The target was a YmaF family protein from Eubacteriales, with this sequence: MPMPDGQHVHFFSGETSYEYGHLHRYQGYTGPAVGQGLAHTHRIRVITTVELGHDHLIDVETGPGIATAGGHVHEFRGVTSISGRPPHSHRFRNVTGPPIPTMYGQAQDAGTQE

Its binding site combined β-strands with the loops beside them, and was addressed by a nanobody (VHH) with this starting sequence: QVQLQESGGGLVQAGGSLRLSCAASGRTRSTYAVGWFRQAPGKEREFVAAIKWYSDSTNYADSVKGRFTISRDNAKNTVYLQMNSLKPEDTAVYYCAAKDVNNYDDRYDYWGQGTQVTVSS

All structures and statements about binding here came from computation, and none from experiment. Residues were numbered sequentially along each chain, not by an antibody scheme. Each design was made from, and compared with, the best so far, called the parent.

Initially, the binder's R29 and Y32 in CDR1 formed a salt bridge with target D55 and a hydrogen bond to target D59, respectively. Its Y54 in CDR2 lay against target I47, H56 and L57. In CDR3, V101 touched target I47, while N103 and Y104 hydrogen-bonded to target R45.

The first design combined D to G at position 56 in CDR2 with V to P at position 101 in CDR3, and was expected to be a stronger binder. Neither residue at position 56 made lasting contact. Whereas valine had touched only target I47, proline lay against R45, V46 and I47, and its backbone hydrogen-bonded to R45. The binder shifted, losing its links from R29 to target D55 and from Y32 to target D59, but gaining hydrogen bonds from Y32 to target R45 and from Y104 to the target's Y29 backbone. This design alone could not separate the two mutations, and both were carried forward.

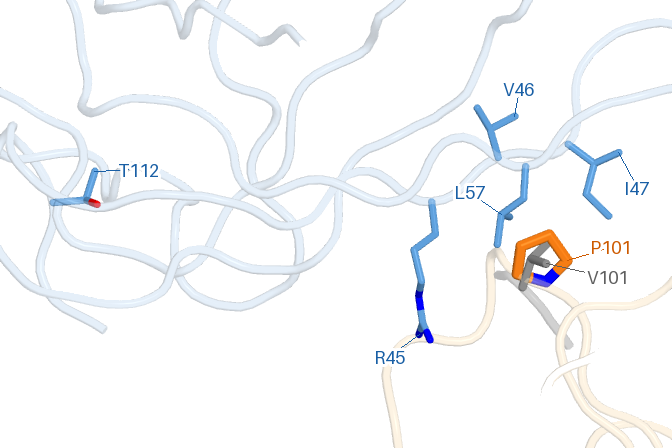
V to P at position 101, with the old side chain in gray, the new in orange, and target residues including R45, V46 and I47 in blue. Here and below, any dashes link polar atoms that lie close in one sampled model; the discussion ignores those that don't recur across predictions.

With Y to K at position 104 in CDR3, the modelled interaction became much weaker. Tyrosine had covered target T30, G31, P32, R43 and R45 and hydrogen-bonded to the target backbone, whereas the mutant could not be placed reliably. Lysine probably suffered from lacking a ring and bringing positive charge near two arginines.

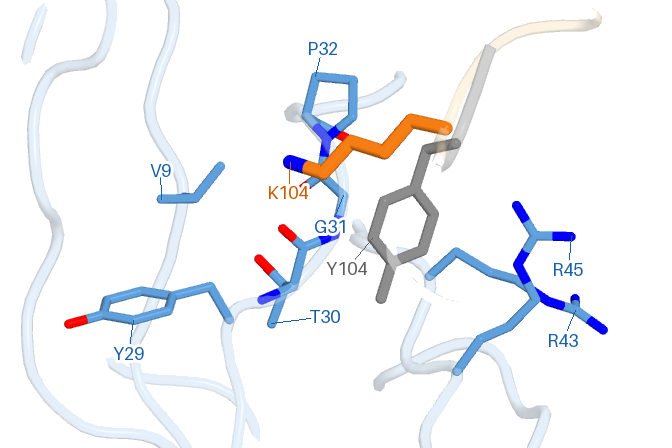
Y to K at position 104, overlaid on the parent's pose beside target Y29, R43 and R45.

Pairing Y to L at position 32 with Y to Q at position 104 made the design far less likely to bind, by the model. It removed the rings resting on target R45 and L57 and on the target's T30–P32 loop, and no dependable pose emerged. Neither mutation could be blamed individually.

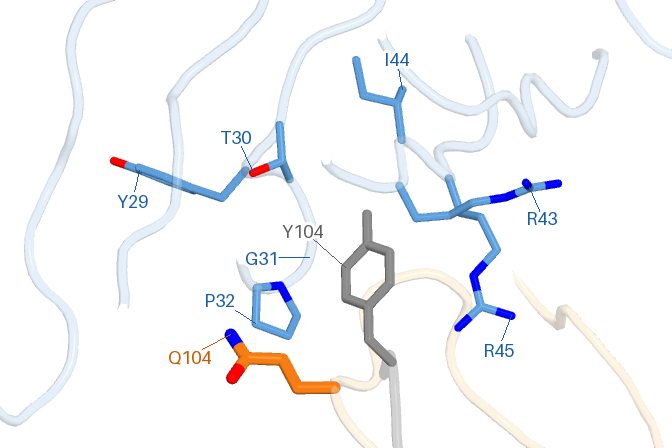
Y to Q at position 104, overlaid on the parent's pose beside target T30, G31, P32 and R45.

P to L at position 101 was predicted to be strongly deleterious. Proline had fitted against the target strand from R45 to I47, but with leucine the binding mode was uncertain. Hydrophobicity alone therefore seemed insufficient here.

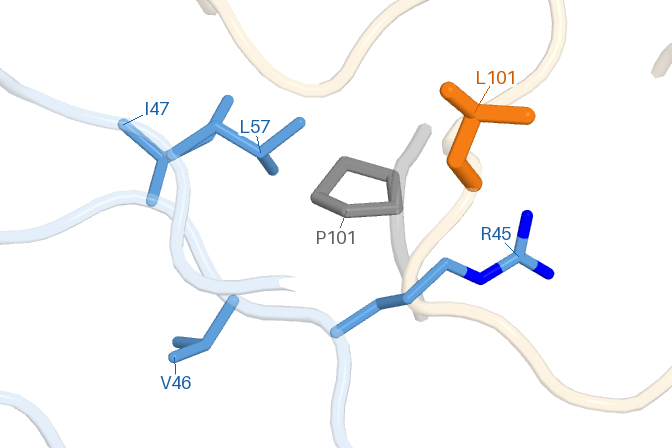
P to L at position 101, placed on the parent's pose near target R45, V46 and I47.

N to W at position 103 in CDR3 was expected to give a much weaker binder. Asparagine had hydrogen-bonded to target R45 through its backbone. Although tryptophan could in principle do the same, no convincing complex was obtained, perhaps because its bulk kept the loop from the target strand.

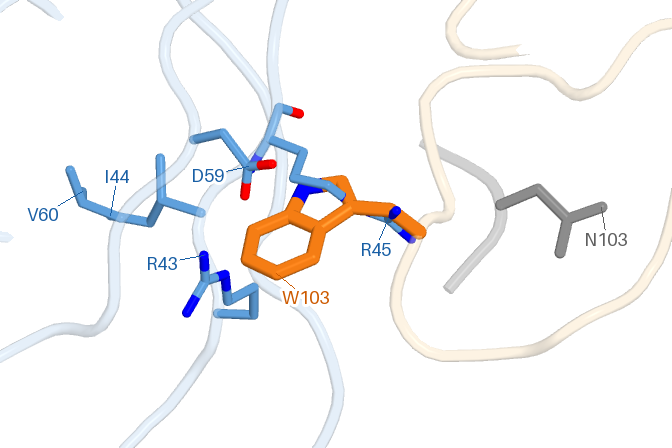
N to W at position 103, placed on the parent's pose near target R43, I44 and R45.

N to Q at position 102 in CDR3 was predicted to be beneficial. Asparagine had made no persistent contact, whereas glutamine touched target G28 and hydrogen-bonded to the backbone of target Y29 and R45. Binder Y104 also gained contact with target Y29. The extra methylene probably brought the amide within reach of both strands, and this design became the parent.

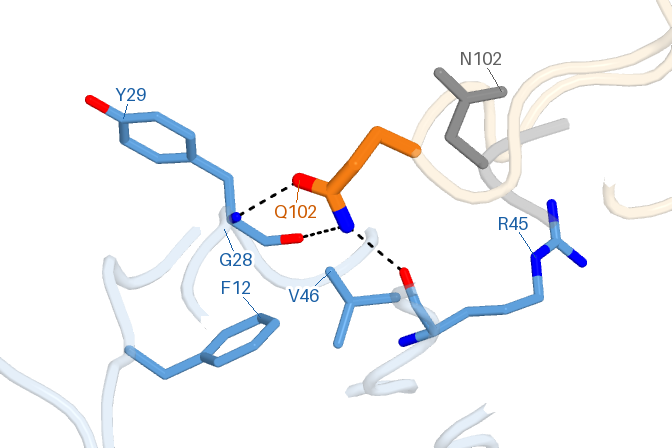
N to Q at position 102, with target G28, Y29 and R45.

D to G at position 105 in CDR3 was predicted to be neutral. Aspartate had only grazed target A107 and Q108, and glycine made no lasting contact, so there was apparently little to lose. The parent was retained.

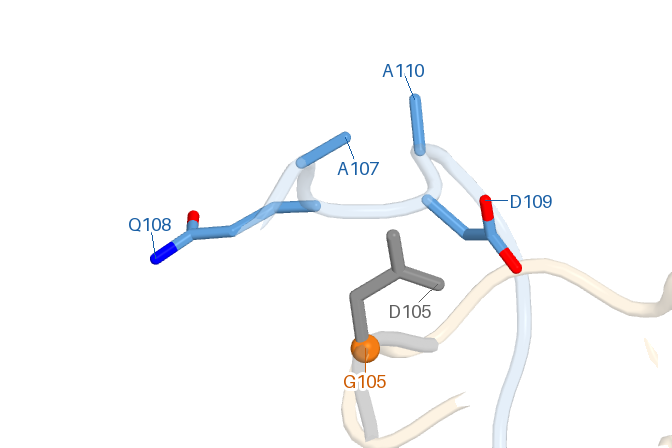
D to G at position 105, with target A107 through A110.

P to V at position 101, which restored the starting residue, made the modelled interaction much weaker. Valine touched only target I47, the pose moved, and binder Q102 lost its contacts with target G28 and Y29. Recovering the salt bridge to target D55 and the hydrogen bond to target D59 did not compensate, nor did separating binder K99 from the similarly charged target R45. Because binder G56 remained, this design isolated the value of proline, whose ring plausibly held CDR3 in a shape that suited the strand.

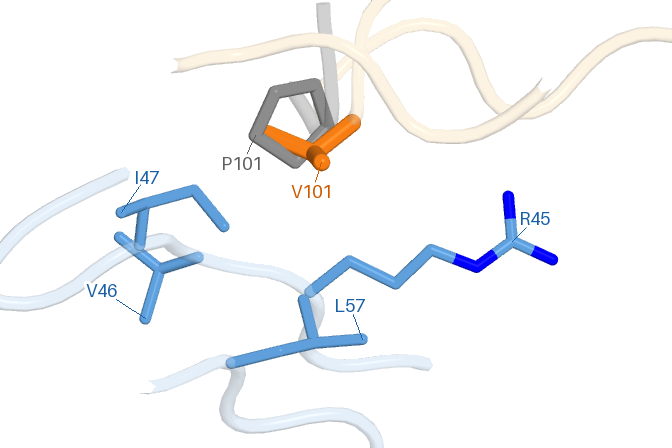
P to V at position 101, with target R45, V46, I47 and L57.

N to D at position 59 in CDR2 left the modelled interaction about the same and was not kept. Asparagine had touched the target's terminal E114 and hydrogen-bonded to its backbone, while aspartate made no stable contact. That link to a possibly mobile chain end seemed to contribute little.

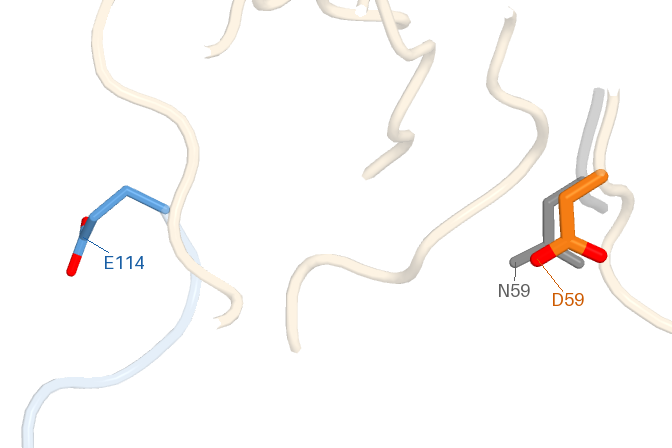
N to D at position 59, with target E114.

After Y to H at position 104, the design was far less likely to bind, by the model. In a shifted pose, histidine touched target G31, P32, R43 and R45 and hydrogen-bonded to the G31 backbone, but tyrosine's bonds to the backbone of target Y29 and R45 were gone. The smaller ring apparently could not bridge the same groups.

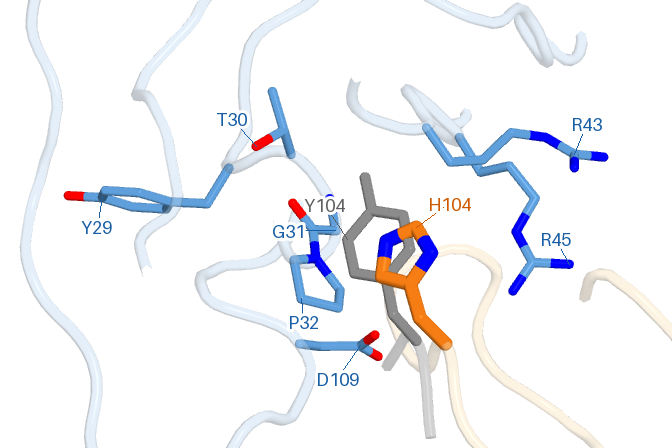
Y to H at position 104, with target Y29, G31, P32, R43 and R45.

N to Y at position 59 was predicted to have little effect. Tyrosine lost the contact with target E114 and found no steady partner, although binder R107 now touched target T112. The position again appeared tolerant, and the parent stayed unchanged.

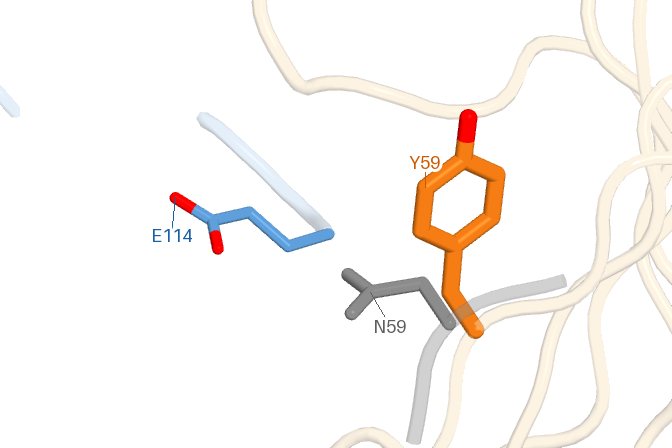
N to Y at position 59, with target E114.

With Y to H at position 54 in CDR2, the modelled interaction became stronger. Histidine kept tyrosine's hydrogen bond to target D55 and its contacts with H56, L57 and S81, gave up I47, and added a hydrogen bond to S81. Binder R29 meanwhile settled against target I47 and bonded to the backbone of I47 and T48. A compact ring with two nitrogens probably suited these polar loop residues, and may have left room for the arginine. The mutation was carried forward.

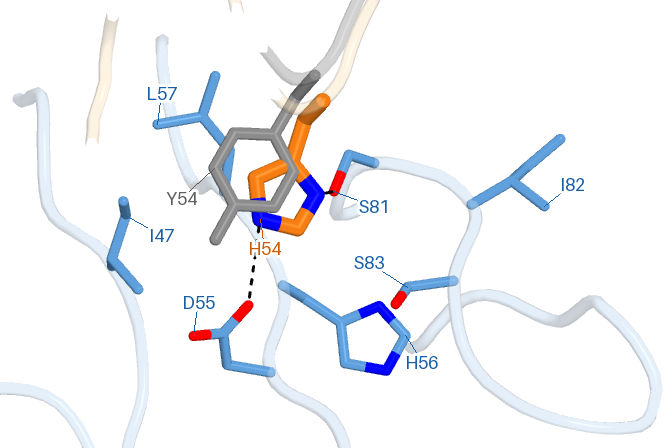
Y to H at position 54, with target I47, D55, H56, L57 and S81.

H to S at position 54 was expected to yield a far weaker binder. Serine merely brushed target L57 and S81 and made neither of histidine's hydrogen bonds. The binder moved, and its R29 lost the newly acquired contacts. Serine, though polar, was presumably too short to span target D55 and S81.

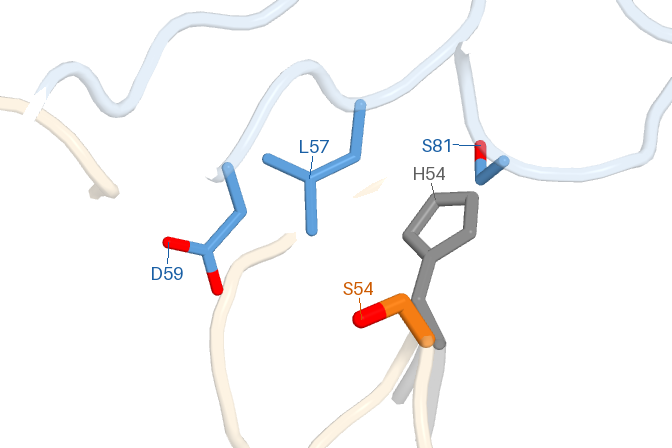
H to S at position 54, with the parent overlaid on the new pose near target L57, D59 and S81.

Together, P to V at position 101 and Y to F at position 104 were predicted to be highly deleterious. Much of the packing survived, but the hydrogen bonds from these positions to target Y29 and R45 disappeared, while binder R29 regained its salt bridge with target D55. Since valine alone had already been costly, the effect of removing the tyrosine hydroxyl remained unresolved.

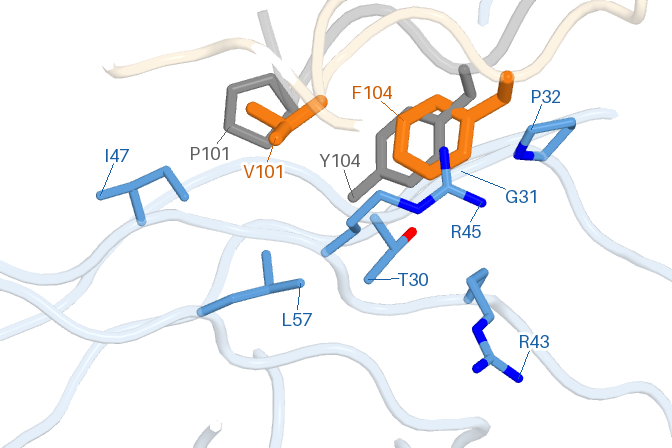
P to V at position 101 and Y to F at position 104, with target T30, G31, P32, R45 and I47.

Y to K at position 104, now made in the parent carrying H54 and Q102, again greatly weakened the modelled interaction. Tyrosine's contacts from target Y29 to G31 and with R43 and R45 gave way to an unreliable pose, suggesting that gains elsewhere had not made it dispensable.

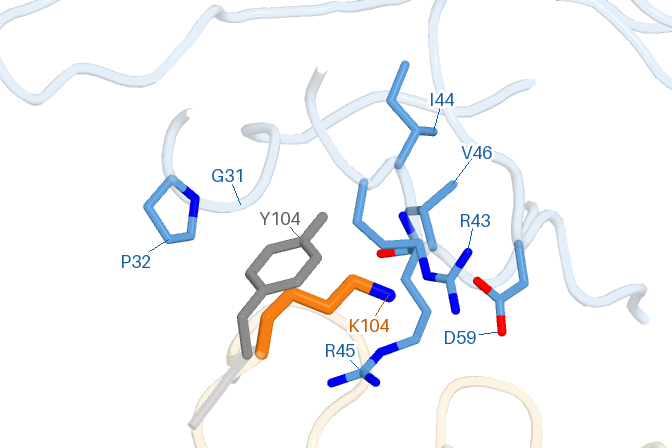
Y to K at position 104, superimposed on the parent's pose near target G31, P32, R43 and R45.

A design with R to N at position 29 and P to L at position 101 was much less likely to bind, by the model. Arginine had stretched along target I47 to V50, and the mutant had no trustworthy placement. Leucine had done comparable damage alone in an earlier parent, so this result could not establish whether arginine was required.

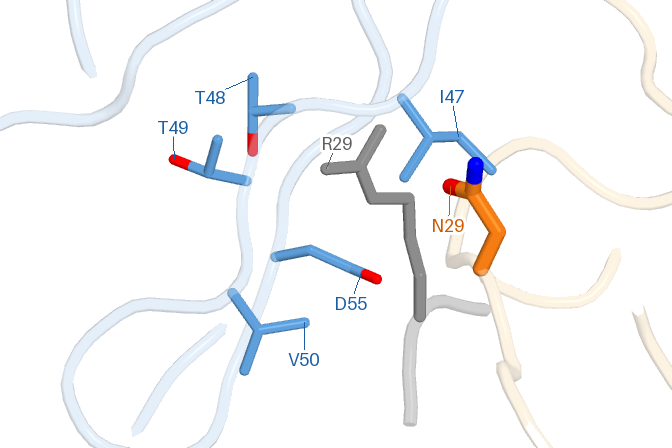
R to N at position 29, superimposed on the parent's pose near target I47 through V50 and D55.

Y to V at position 32 in CDR1 was predicted to be severely deleterious. Tyrosine had rested on target R45 and L57, whereas valine touched I47 in a displaced pose, and binder R29 lost its bonds to the backbone of target I47 and T48. The broad ring probably helped to position CDR1.

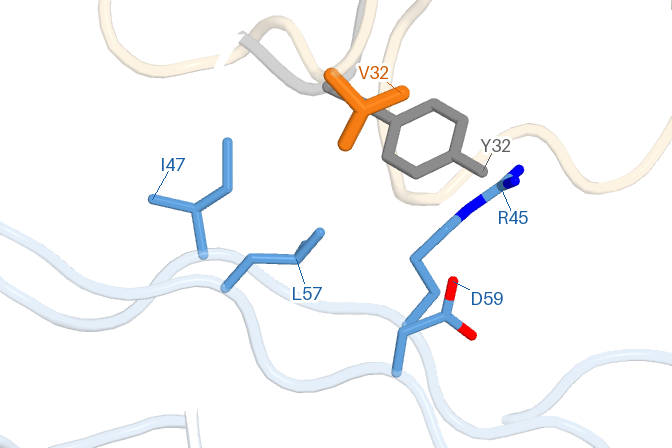
Y to V at position 32, with target R45, I47, L57 and D59.

The best design overall thus carried Y to H at position 54, D to G at position 56, V to P at position 101 and N to Q at position 102. Its interface was confidently modelled, and it was expected to be a far stronger binder than the starting nanobody. Its sequence was: QVQLQESGGGLVQAGGSLRLSCAASGRTRSTYAVGWFRQAPGKEREFVAAIKWHSGSTNYADSVKGRFTISRDNAKNTVYLQMNSLKPEDTAVYYCAAKDPQNYDDRYDYWGQGTQVTVSS

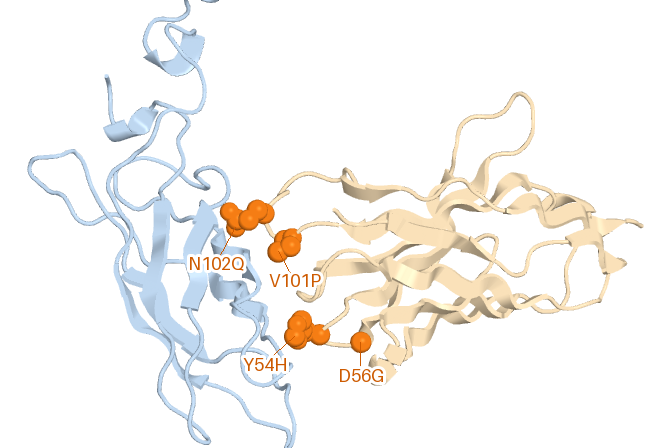
The final complex, with the target in pale blue, the binder in pale orange and the side chains that differ from the start as orange spheres.

Overall, the predictions favored a binder whose CDR3 fitted closely against the target strands around Y29 and R45 and hydrogen-bonded to their backbone. This called for a rigid proline at binder position 101, a long-reaching amide at 102, the modestly sized asparagine at 103 and tyrosine at 104. Outside CDR3, they favored a broad aromatic side chain at 32 and a compact, hydrogen-bonding ring at 54 to engage target D55 and S81. Binder R29 lay along target I47 to V50, although its contribution, like that of binder G56, was never isolated, and positions 59 and 105 tolerated the mutations tried. The predictions disfavored valine or leucine at 101, tryptophan at 103, lysine or histidine at 104, and small side chains at 32 or 54. They also argued against trading the CDR3 hydrogen bonds for a salt bridge to target D55.